# Mutating an antibody Fv against a Thoeris anti-defense 2-like protein

The target is a bacterial Thoeris anti-defense 2-like domain-containing protein, and the sequence used may be one domain of it. The site comprises a glycine-rich loop, neighboring strands and charged loops, and the C-terminal tail.

Target sequence: MTFEEILPEIKQGKKAIRQGWGGSELYIFEVQQPVEAGEAVTPYFLIRTKETPALSMFQPTVCDILADDWRLVD

Starting Fv: VH: DVQLVESGGGLVQPGGSRKLSCAASGFTFISYALHWVRQAPEKGLEWVAYIRANKLKSYYADTVKGRFTISRDNPKNTLFLQMTSLRSEDTAMYYCARYGVGFTKSGPVEHVWGAGTTVTVSS VL: DIQLTQSPASLAVSLGQRVTISCRASESLDFDGIRDLQWYQQKPGQPPKLLIYAASKLASGVPARFSGSGSGTDFSLNIHPVEEDDIAMYFCQQLLKFPFTFGGGTKLEIK

The two are predicted to dock like this:
Amino acid sequence: MTFEEILPEIKQGKKAIRQGWGGSELYIFEVQQPVEAGEAVTPYFLIRTKETPALSMFQPTVCDILADDWRLVD
Amino acid sequence: DVQLVESGGGLVQPGGSRKLSCAASGFTFISYALHWVRQAPEKGLEWVAYIRANKLKSYYADTVKGRFTISRDNPKNTLFLQMTSLRSEDTAMYYCARYGVGFTKSGPVEHVWGAGTTVTVSS
Amino acid sequence: DIQLTQSPASLAVSLGQRVTISCRASESLDFDGIRDLQWYQQKPGQPPKLLIYAASKLASGVPARFSGSGSGTDFSLNIHPVEEDDIAMYFCQQLLKFPFTFGGGTKLEIK
């Protein structure tokens, strides 16, 4: 799947990964309705990895946006 | 056909250096993370190093940290392992490998391995 | 580091029999519903070939007589029926935590 094709699935709460991430990366997902100090925050992506800490901000590179190896996680 | 071909092995003295190459073909090289795995004669497999698809991060086994450097040349579709301060225990067949992701809905996974290149560290 | 202990170290069986090879991890390999343990077959002079990924999923082109099972720290590779082509070394590998360690291997022979 391209990023354009998988983005609607991520927005529905599904987890996604690139097929070429055969190592430390597990998946990305959207934090859909984040709140900070009682105020709404715009949605953002996190990536879960096998590292410590396991979660960090995911900011897609141009390579990620143009990739066609996006897959849904089971 | 997805292929990985290692080269650059041979005989080297202890304390010496050697740079291994892995030529990739048949897939979009920049999109894939890559690994080095070694096997000493008559022994088991040992994972050596991993480099992410975008060269942003590399990881090493403790046995090679500080001595080995994994790198990639994406325009040339080539993975490298720069080895320094070589020891007799580094004698092995060195494989490069492309691991697939196994927890997706996209069907069966394949790991691709090269045939390997031998490094012998001997006086 | 996560240590993987394989047993037995070697075995010999008759054609058509069932083989079970064990891989025990020093800590759980379950992570977020993912069990990141692989099984490989390696014949002399060849690179390893993936048989099983994610503990129980069959790799591309691998016969259905191979199967994997287990969770937590205890995993198994099963071969039934054993064929002559199955003479090889078998290794498990975890991809949960760096370094991505392998088991010590199991040699399978036919009587």
């Amino acid at each position: 799947m391209t990023f354009e094709e998988i983005l609607p699935e991520i927005k529905q709460g599904k987890k996604a990964i690139r097929q070429g991430w055969g190592g430390s990366e597990l998946y990305i997902f959207e934090v859909q309705q984040p709140v900070e100090a009682g105020e709404a925050v715009t949605p953002y992506f996190l990536i879960r990895t096998k590292e410590t800490p396991a979660l960090s901000m995911f900011q897609p590179t141009v390579c990620d946006i143009l990739a066609d190896d996006w897959r849904l996680v089971d | 056909d997805v292929q990985l071909v290692e080269s650059g092995g041979g005989l080297v003295q202890p304390g010496g250096s050697r740079k291994l190459s892995c030529a990739a073909s048949g897939f979009t090289f920049i999109s894939y993370a890559l690994h080095w795995v070694r096997q000493a004669p008559e022994k088991g497999l040992e994972w050596v190093a991993y480099i992410r698809a975008n060269k942003l991060k590399s990881y090493y086994a403790d046995t090679v940290k500080g001595r080995f450097t994994i790198s990639r040349d994406n325009p040339k579709n080539t993975l490298f392992l720069q080895m320094t301060s070589l020891r007799s225990e580094d004698t092995a067949m060195y494989y490069c490998a492309r691991y697939g992701v196994g927890f997706t809905k996209s069907g069966p996974v394949e790991h691709v391995w090269g045939a390997g290149t031998t490094v012998t560290v001997s006086s | 580091d996560i240590q993987l202990t394989q047993s037995p170290a070697s075995l010999a069986v008759s054609l058509g029999q069932r083989v079970t090879i064990s891989c025990r991890a020093s800590e759980s390999l379950d992570f977020d519903g993912i069990r990141d343990l692989q099984w490989y077959q390696q014949k002399p002079g060849q690179p390893p070939k993936l048989l099983i990924y994610a503990a129980s999923k069959l790799a591309s082109g691998v016969p259905a007589r191979f199967s994997g099972s287990g969770s937590g720290t205890d995993f198994s590779l099963n071969i039934h029926p054993v064929e002559e082509d199955d003479i090889a070394m078998y290794f498990c590998q975890q991809l949960l935590k760096f370094p991505f360690t392998f088991g010590g291997g199991t040699k399978l022979e036919i009587k």

Numbering runs sequentially along each chain, without an antibody numbering scheme. All structures and binding outcomes here are computed predictions, untested by experiment. Each mutant is made from, and compared with, the best design so far, called the incumbent.

## 1. Heavy-chain K57T + light-chain D32N

Heavy-chain K57T + light-chain D32N is predicted to bind more weakly. In the incumbent, heavy-chain K57 forms a salt bridge with target E51, while light-chain D32 pairs with target K15 and R48 and hydrogen-bonds to Y27. The mutant cannot be placed reliably, but removing two complementary charges is a plausible cause.

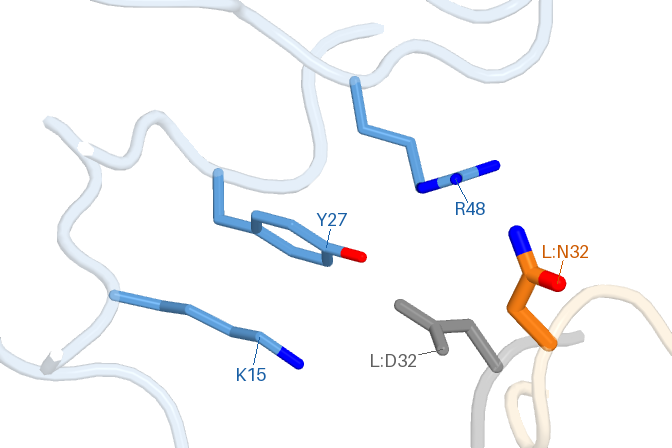
Light-chain D32N near target K15, Y27 and R48, with the old side chain gray, the new one orange and target residues blue. The close-ups each come from a single predicted structure, whose polar contacts are dashed; the description keeps to bonds found in a majority of the models.

## 2. Heavy-chain Y32S + Y99W

With heavy-chain Y32S + Y99W, predicted affinity is essentially unchanged, and the incumbent stays. The tyrosines rest against target G20 and G22, which their replacements only graze. New backbone hydrogen bonds from CDR-H3 to target Q19 and R71 may offset the lost packing.

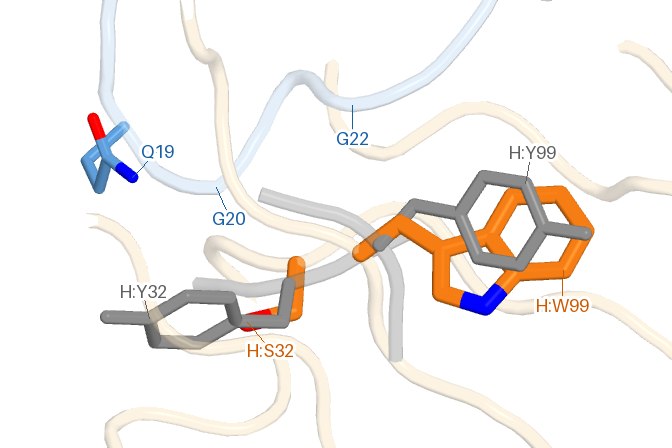
Heavy-chain Y32S + Y99W beside target Q19, G20 and G22.

## 3. Heavy-chain T104N

Heavy-chain T104N alone ranks lower. The threonine lies against target R71, and the asparagine's contacts are uncertain. Threonine's branched, partly nonpolar side chain may suit the arginine's hydrocarbon stem better than an amide does.

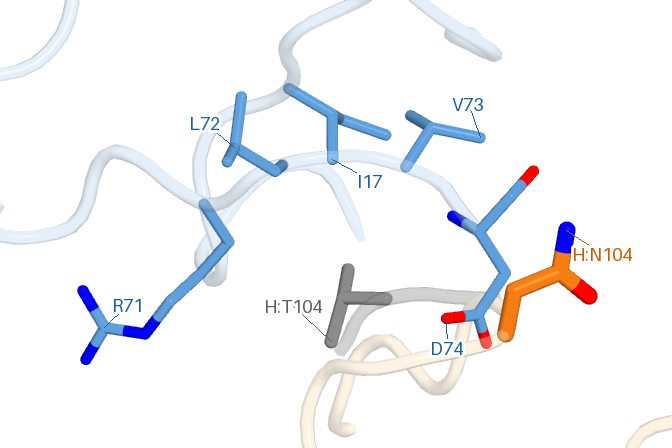
Heavy-chain T104N, overlaid on the incumbent's pose, with target I17 and R71 to D74.

## 4. Light-chain F100W

Light-chain F100W is computed to be favorable and becomes the incumbent. Both rings at this CDR-L3 position sit against target G23. Glycine leaves its backbone exposed, so the broader indole may cover that flat surface more fully, although it gains no new packing partner.

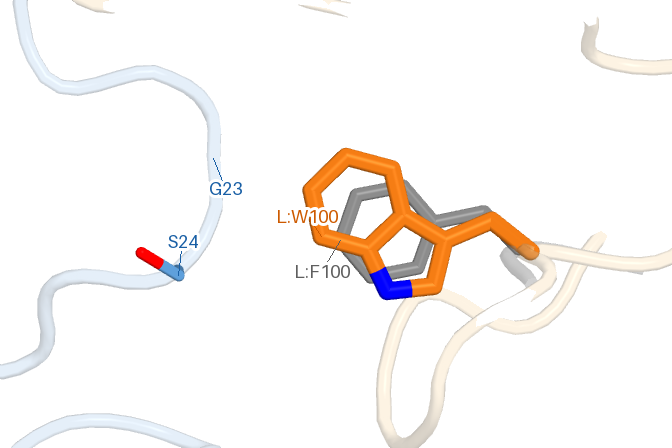
Light-chain F100W beside target G23 and S24.

## 5. Heavy-chain G100W + light-chain D36G + K57R + L95R

Predicted affinity decreases sharply with heavy-chain G100W + light-chain D36G + K57R + L95R. In the incumbent, target K50 is held by a salt bridge from light-chain D36 and by the backbone of light-chain L95, while light-chain K57 pairs with target D74. No dependable complex emerges for the mutant. Removing an acid and adding an arginine could repel target K50, and tryptophan may not fit where heavy-chain G100 brushes target G22.

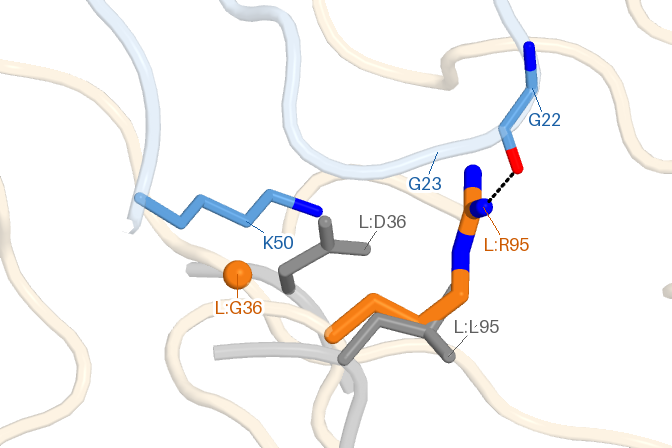
Light-chain L95R + D36G with target G22, G23 and K50.

## 6. Heavy-chain R52L + Y59D + light-chain D32E + L96M

Heavy-chain R52L + Y59D + light-chain D32E + L96M is less likely to bind, by the model. The CDR-H2 mutations remove the charge that pairs with target E25 and put an acid where tyrosine hydrogen-bonds to target E51, probably a poor match for this acidic patch. The light-chain changes near target R48 and K50 are more conservative, but with the geometry unresolved they may also contribute.

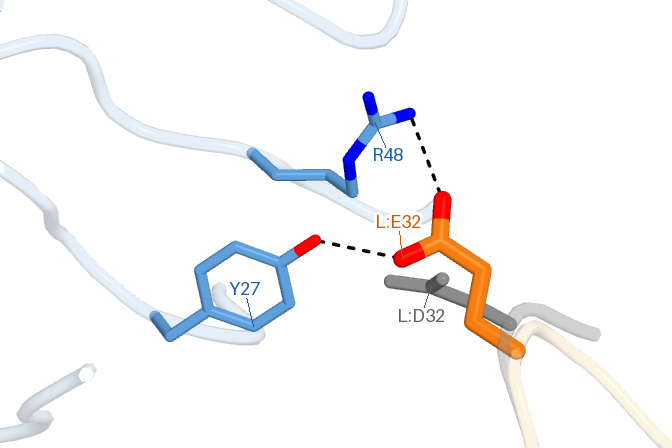
Light-chain D32E near target Y27 and R48.

## 7. Heavy-chain R52K + light-chain D36N

Heavy-chain R52K + light-chain D36N ranks about level with the incumbent and is not kept. Lysine preserves the salt bridge to target E25, and asparagine replaces the salt bridge to target K50 with a hydrogen bond and packing. Keeping both partners may explain the tolerance, even though heavy-chain Y50 loses its hydrogen bonds.

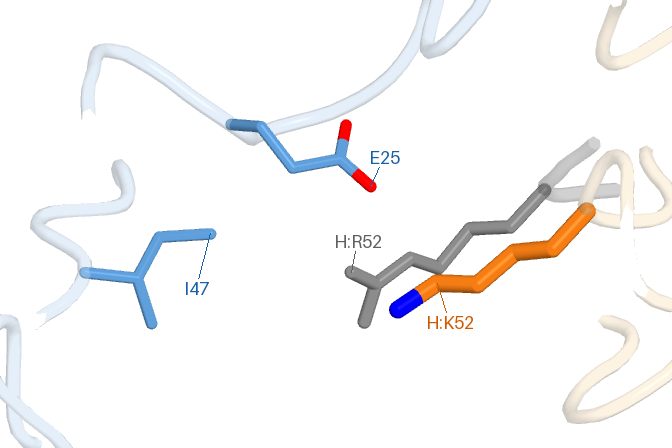
Heavy-chain R52K with target E25 and I47.

## 8. Heavy-chain H35T + S106W + light-chain L96E + W100H

Heavy-chain H35T + S106W + light-chain L96E + W100H is computed to be strongly unfavorable. Beforehand, heavy-chain H35 hydrogen-bonds to the target G22 backbone and heavy-chain S106 to target R71. Light-chain W100 covers target G23, and light-chain L96 just reaches target K50. The new arrangement is uncertain, but smaller side chains may uncover the glycine loop while tryptophan crowds target R71.

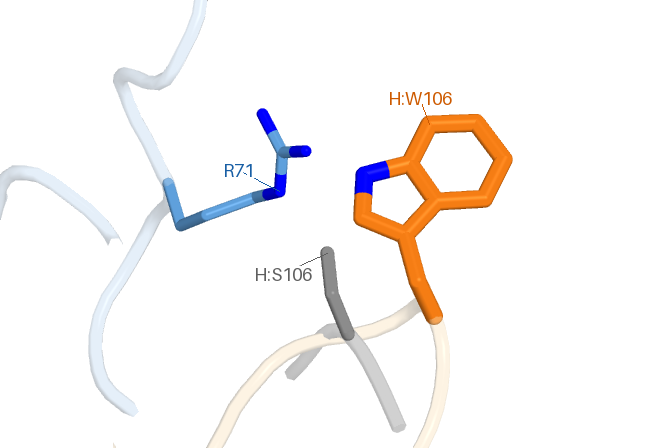
Heavy-chain S106W beside target R71.

## 9. Heavy-chain Y50F

Predicted affinity decreases with heavy-chain Y50F. This CDR-H2 tyrosine lays its ring on target G23 and hydrogen-bonds to target E25 and the S24 backbone. Phenylalanine lacks only the hydroxyl, which suggests that its polar contacts matter, though the mutant gives no trustworthy structure to check.

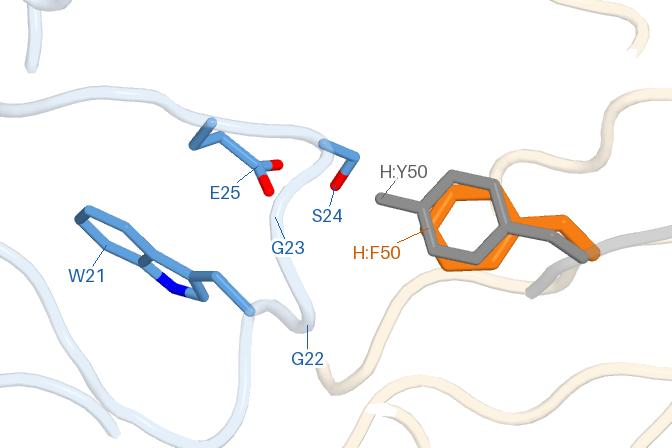
Heavy-chain Y50F along target W21 to E25.

## 10. Heavy-chain Y32F + H35F + Y59F + F103Y

Heavy-chain Y32F + H35F + Y59F + F103Y ranks far lower. Phenylalanine cannot supply the side-chain hydrogen bonds that H35 and Y59 make to target G22 and E51. Y32F retains the ring that meets target G20, while F103Y adds a hydroxyl near nonpolar target I17, L26 and V73. With no settled pose, the lost hydrogen bonds remain only a likely contributor.

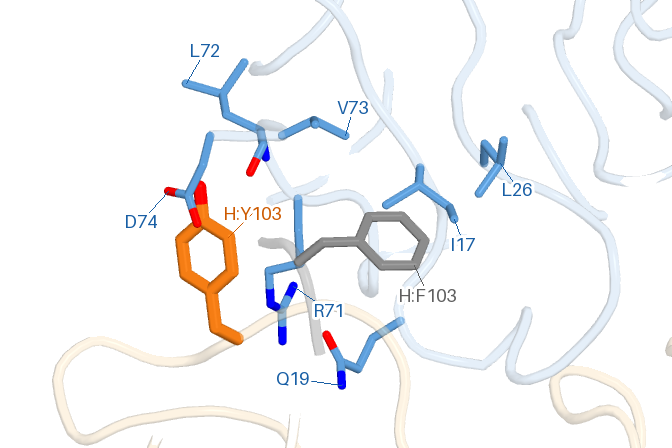
Heavy-chain F103Y, overlaid on the incumbent's pose, near target I17, L26, V73 and D74.

## 11. Heavy-chain I30V + Y50E + N54S + light-chain F31A

Heavy-chain I30V + Y50E + N54S + light-chain F31A is predicted to bind much more weakly. Heavy-chain I30 and N54 have little or no target contact, whereas the other two mutations strip rings from target G23 and L26. The new glutamate could also repel target E25, although its position cannot be established.

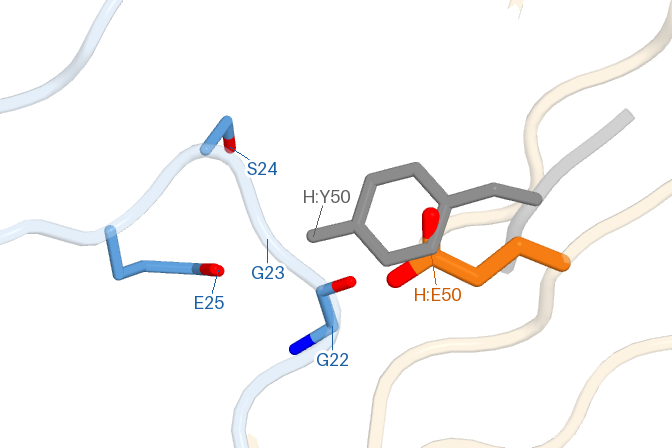
Heavy-chain Y50E with target G22 to E25.

## 12. Heavy-chain V101S + T104R + light-chain F31P + L96H

By the model, heavy-chain V101S + T104R + light-chain F31P + L96H is less likely to bind. Serine offers less nonpolar surface where valine meets target I17, Q19 and W21, and arginine brings a like charge toward target R71. The light chain gives up its ring against target L26 and alters a marginal contact with target K50. The complex is too uncertain to separate these effects.

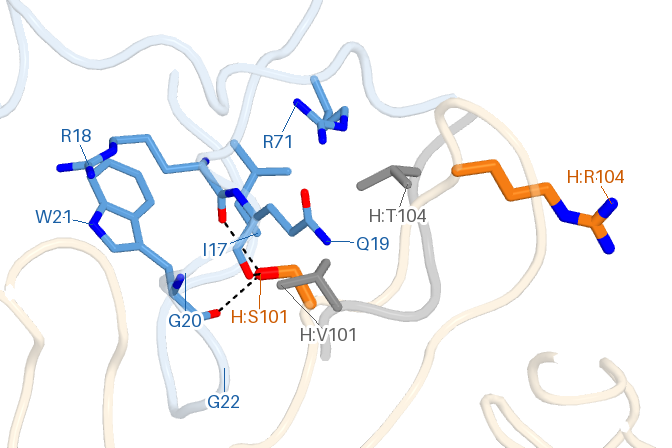
Heavy-chain V101S + T104R near target I17, Q19, W21 and R71.

## 13. Heavy-chain F103V + K105S + S106E + light-chain L96Q

Heavy-chain F103V + K105S + S106E + light-chain L96Q is computed to be unfavorable. The three original CDR-H3 residues line the target's tail from R71 to D74, while light-chain L96 is peripheral. Changing all three may disturb that fit. Glutamate could in principle pair with target R71, but no reliable structure shows it doing so.

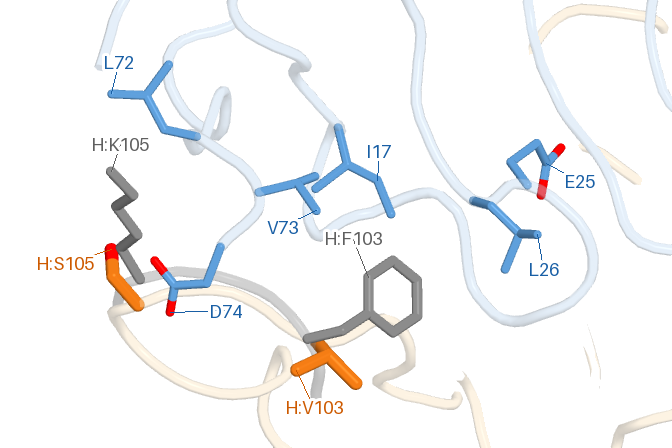
Heavy-chain F103V + K105S near target I17, L26 and L72 to D74.

## 14. Heavy-chain R52K + V101P

Predicted affinity increases with heavy-chain R52K + V101P, and both are carried forward. Lysine bridges target E25 and E51, where the incumbent's arginine reaches only E25. Proline keeps valine's contact with target Q19 but gives up I17 and W21, and heavy-chain F103 loses its backbone bond to target D74. Since R52K also appears in the level-ranking mutant 7, stiffening of CDR-H3 by proline may contribute, but neither mutation is tested alone.

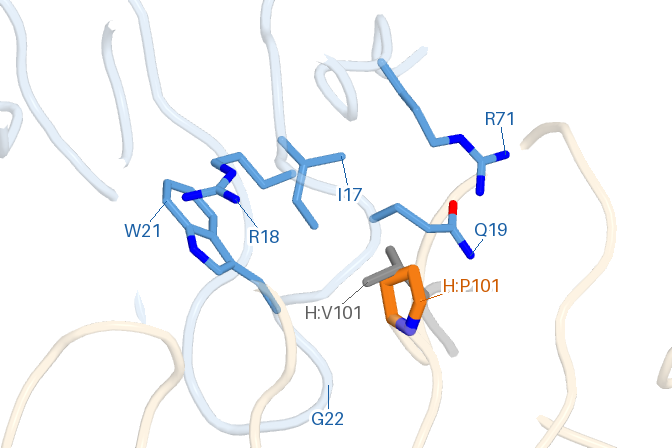
Heavy-chain V101P near target I17, Q19 and W21.

## 15. Heavy-chain F103N + light-chain L96A

Heavy-chain F103N + light-chain L96A ranks higher and takes over as incumbent. Asparagine retains phenylalanine's contact with target V73 but not L26, and alanine, like leucine, only skims target K50. Light-chain F98 regains packing against target S24. These small shifts do not clearly explain the gain.

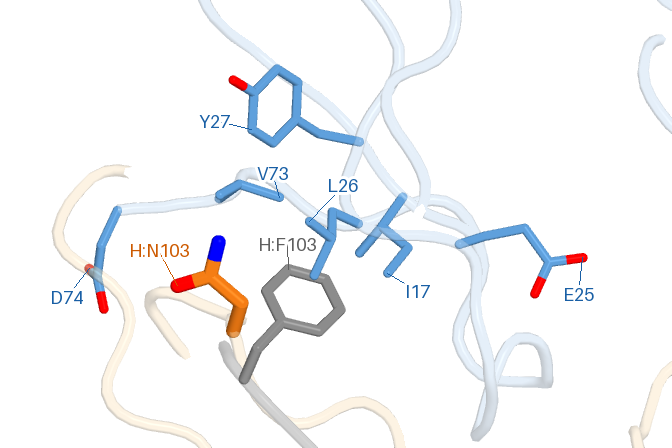
Heavy-chain F103N near target I17, L26, V73 and D74.

## 16. Heavy-chain K55S + Y59H + light-chain I34L + K57R

Heavy-chain K55S + Y59H + light-chain I34L + K57R is predicted to bind more tightly, and all four are kept. Histidine preserves tyrosine's hydrogen bond and packing with target E51, while heavy-chain position 55 makes no lasting contact either way. Light-chain L34 eases away from target L26, and light-chain R57 drops the salt bridge to target D74.

Elsewhere, heavy-chain G102 gains a backbone hydrogen bond with target W21, and heavy-chain A33 and N103 settle against target G22 and L26. Closer engagement of the glycine loop may outweigh further losses, namely the salt bridge to target E25 and contacts with target L72. No single mutation can be credited.

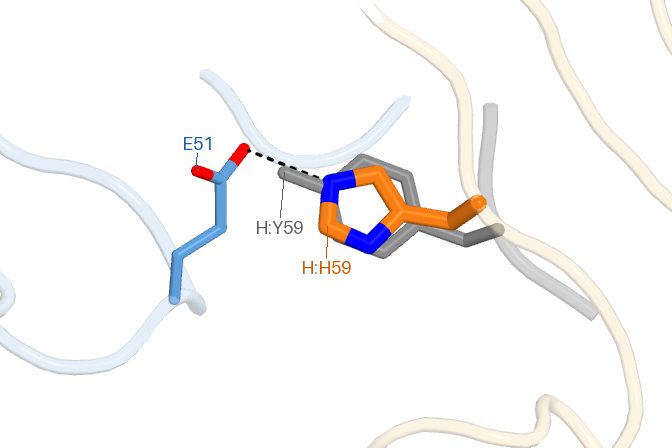
Heavy-chain Y59H beside target E51.

## 17. Light-chain D36N + L95D

Light-chain D36N + L95D is far less likely to bind, by the model. The salt bridge to target K50 moves from light-chain position 36 to 95, with N36 making a hydrogen bond instead. Meanwhile, heavy-chain Y50 loses its hydrogen bonds to target S24, and heavy-chain K52 its packing against target E25. D36N is tolerated in mutant 7, so the cost of burying an acid in place of leucine is a reasonable suspect, though the backgrounds differ.

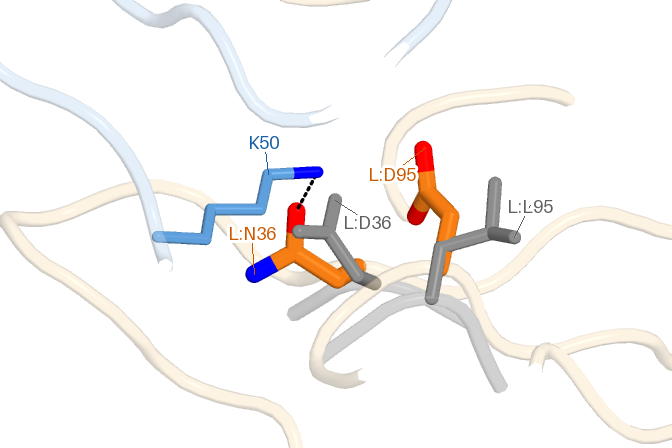
Light-chain L95D + D36N around target K50.

## The final design

Mutant 16 is the best overall. It carries heavy-chain R52K + K55S + Y59H + V101P + F103N and light-chain I34L + K57R + L96A + F100W. It ranks far higher than the starting Fv, and its interface is predicted with moderate confidence.

Final Fv: VH: DVQLVESGGGLVQPGGSRKLSCAASGFTFISYALHWVRQAPEKGLEWVAYIKANSLKSHYADTVKGRFTISRDNPKNTLFLQMTSLRSEDTAMYYCARYGPGNTKSGPVEHVWGAGTTVTVSS VL: DIQLTQSPASLAVSLGQRVTISCRASESLDFDGLRDLQWYQQKPGQPPKLLIYAASRLASGVPARFSGSGSGTDFSLNIHPVEEDDIAMYFCQQLAKFPWTFGGGTKLEIK

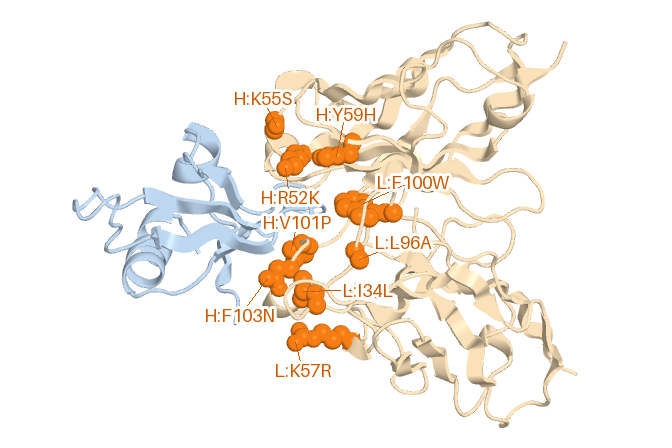
The final complex, with the target pale blue, the binder pale orange and side chains that differ from the start as orange spheres.

## What the target wants

The predictions favor flat rings and backbone hydrogen bonds around target G20 to S24. Light-chain W100 and heavy-chain Y50 have the clearest support, each outranking phenylalanine in a single-mutation comparison. Heavy-chain A33, H35 and G102 hydrogen-bond to the loop's backbone.

Around that center, they favor complementary charge: heavy-chain K52 and K57 toward target E51, helped by a hydrogen-bonding ring at heavy-chain 59, and light-chain D32 and D36 toward target R48 and K50. In CDR-H3, the preferred design has P101, N103 and a small S106, and threonine outranks asparagine at 104.

The changes to avoid, inferred mostly from combined mutations, are acids facing target E25 or E51, a charge at light-chain 95, tryptophan at heavy-chain 100 or 106, and replacement of heavy-chain H35 or Y50. A new salt bridge need not raise predicted affinity, especially when hydrogen bonds to the glycine-rich loop are lost along with it.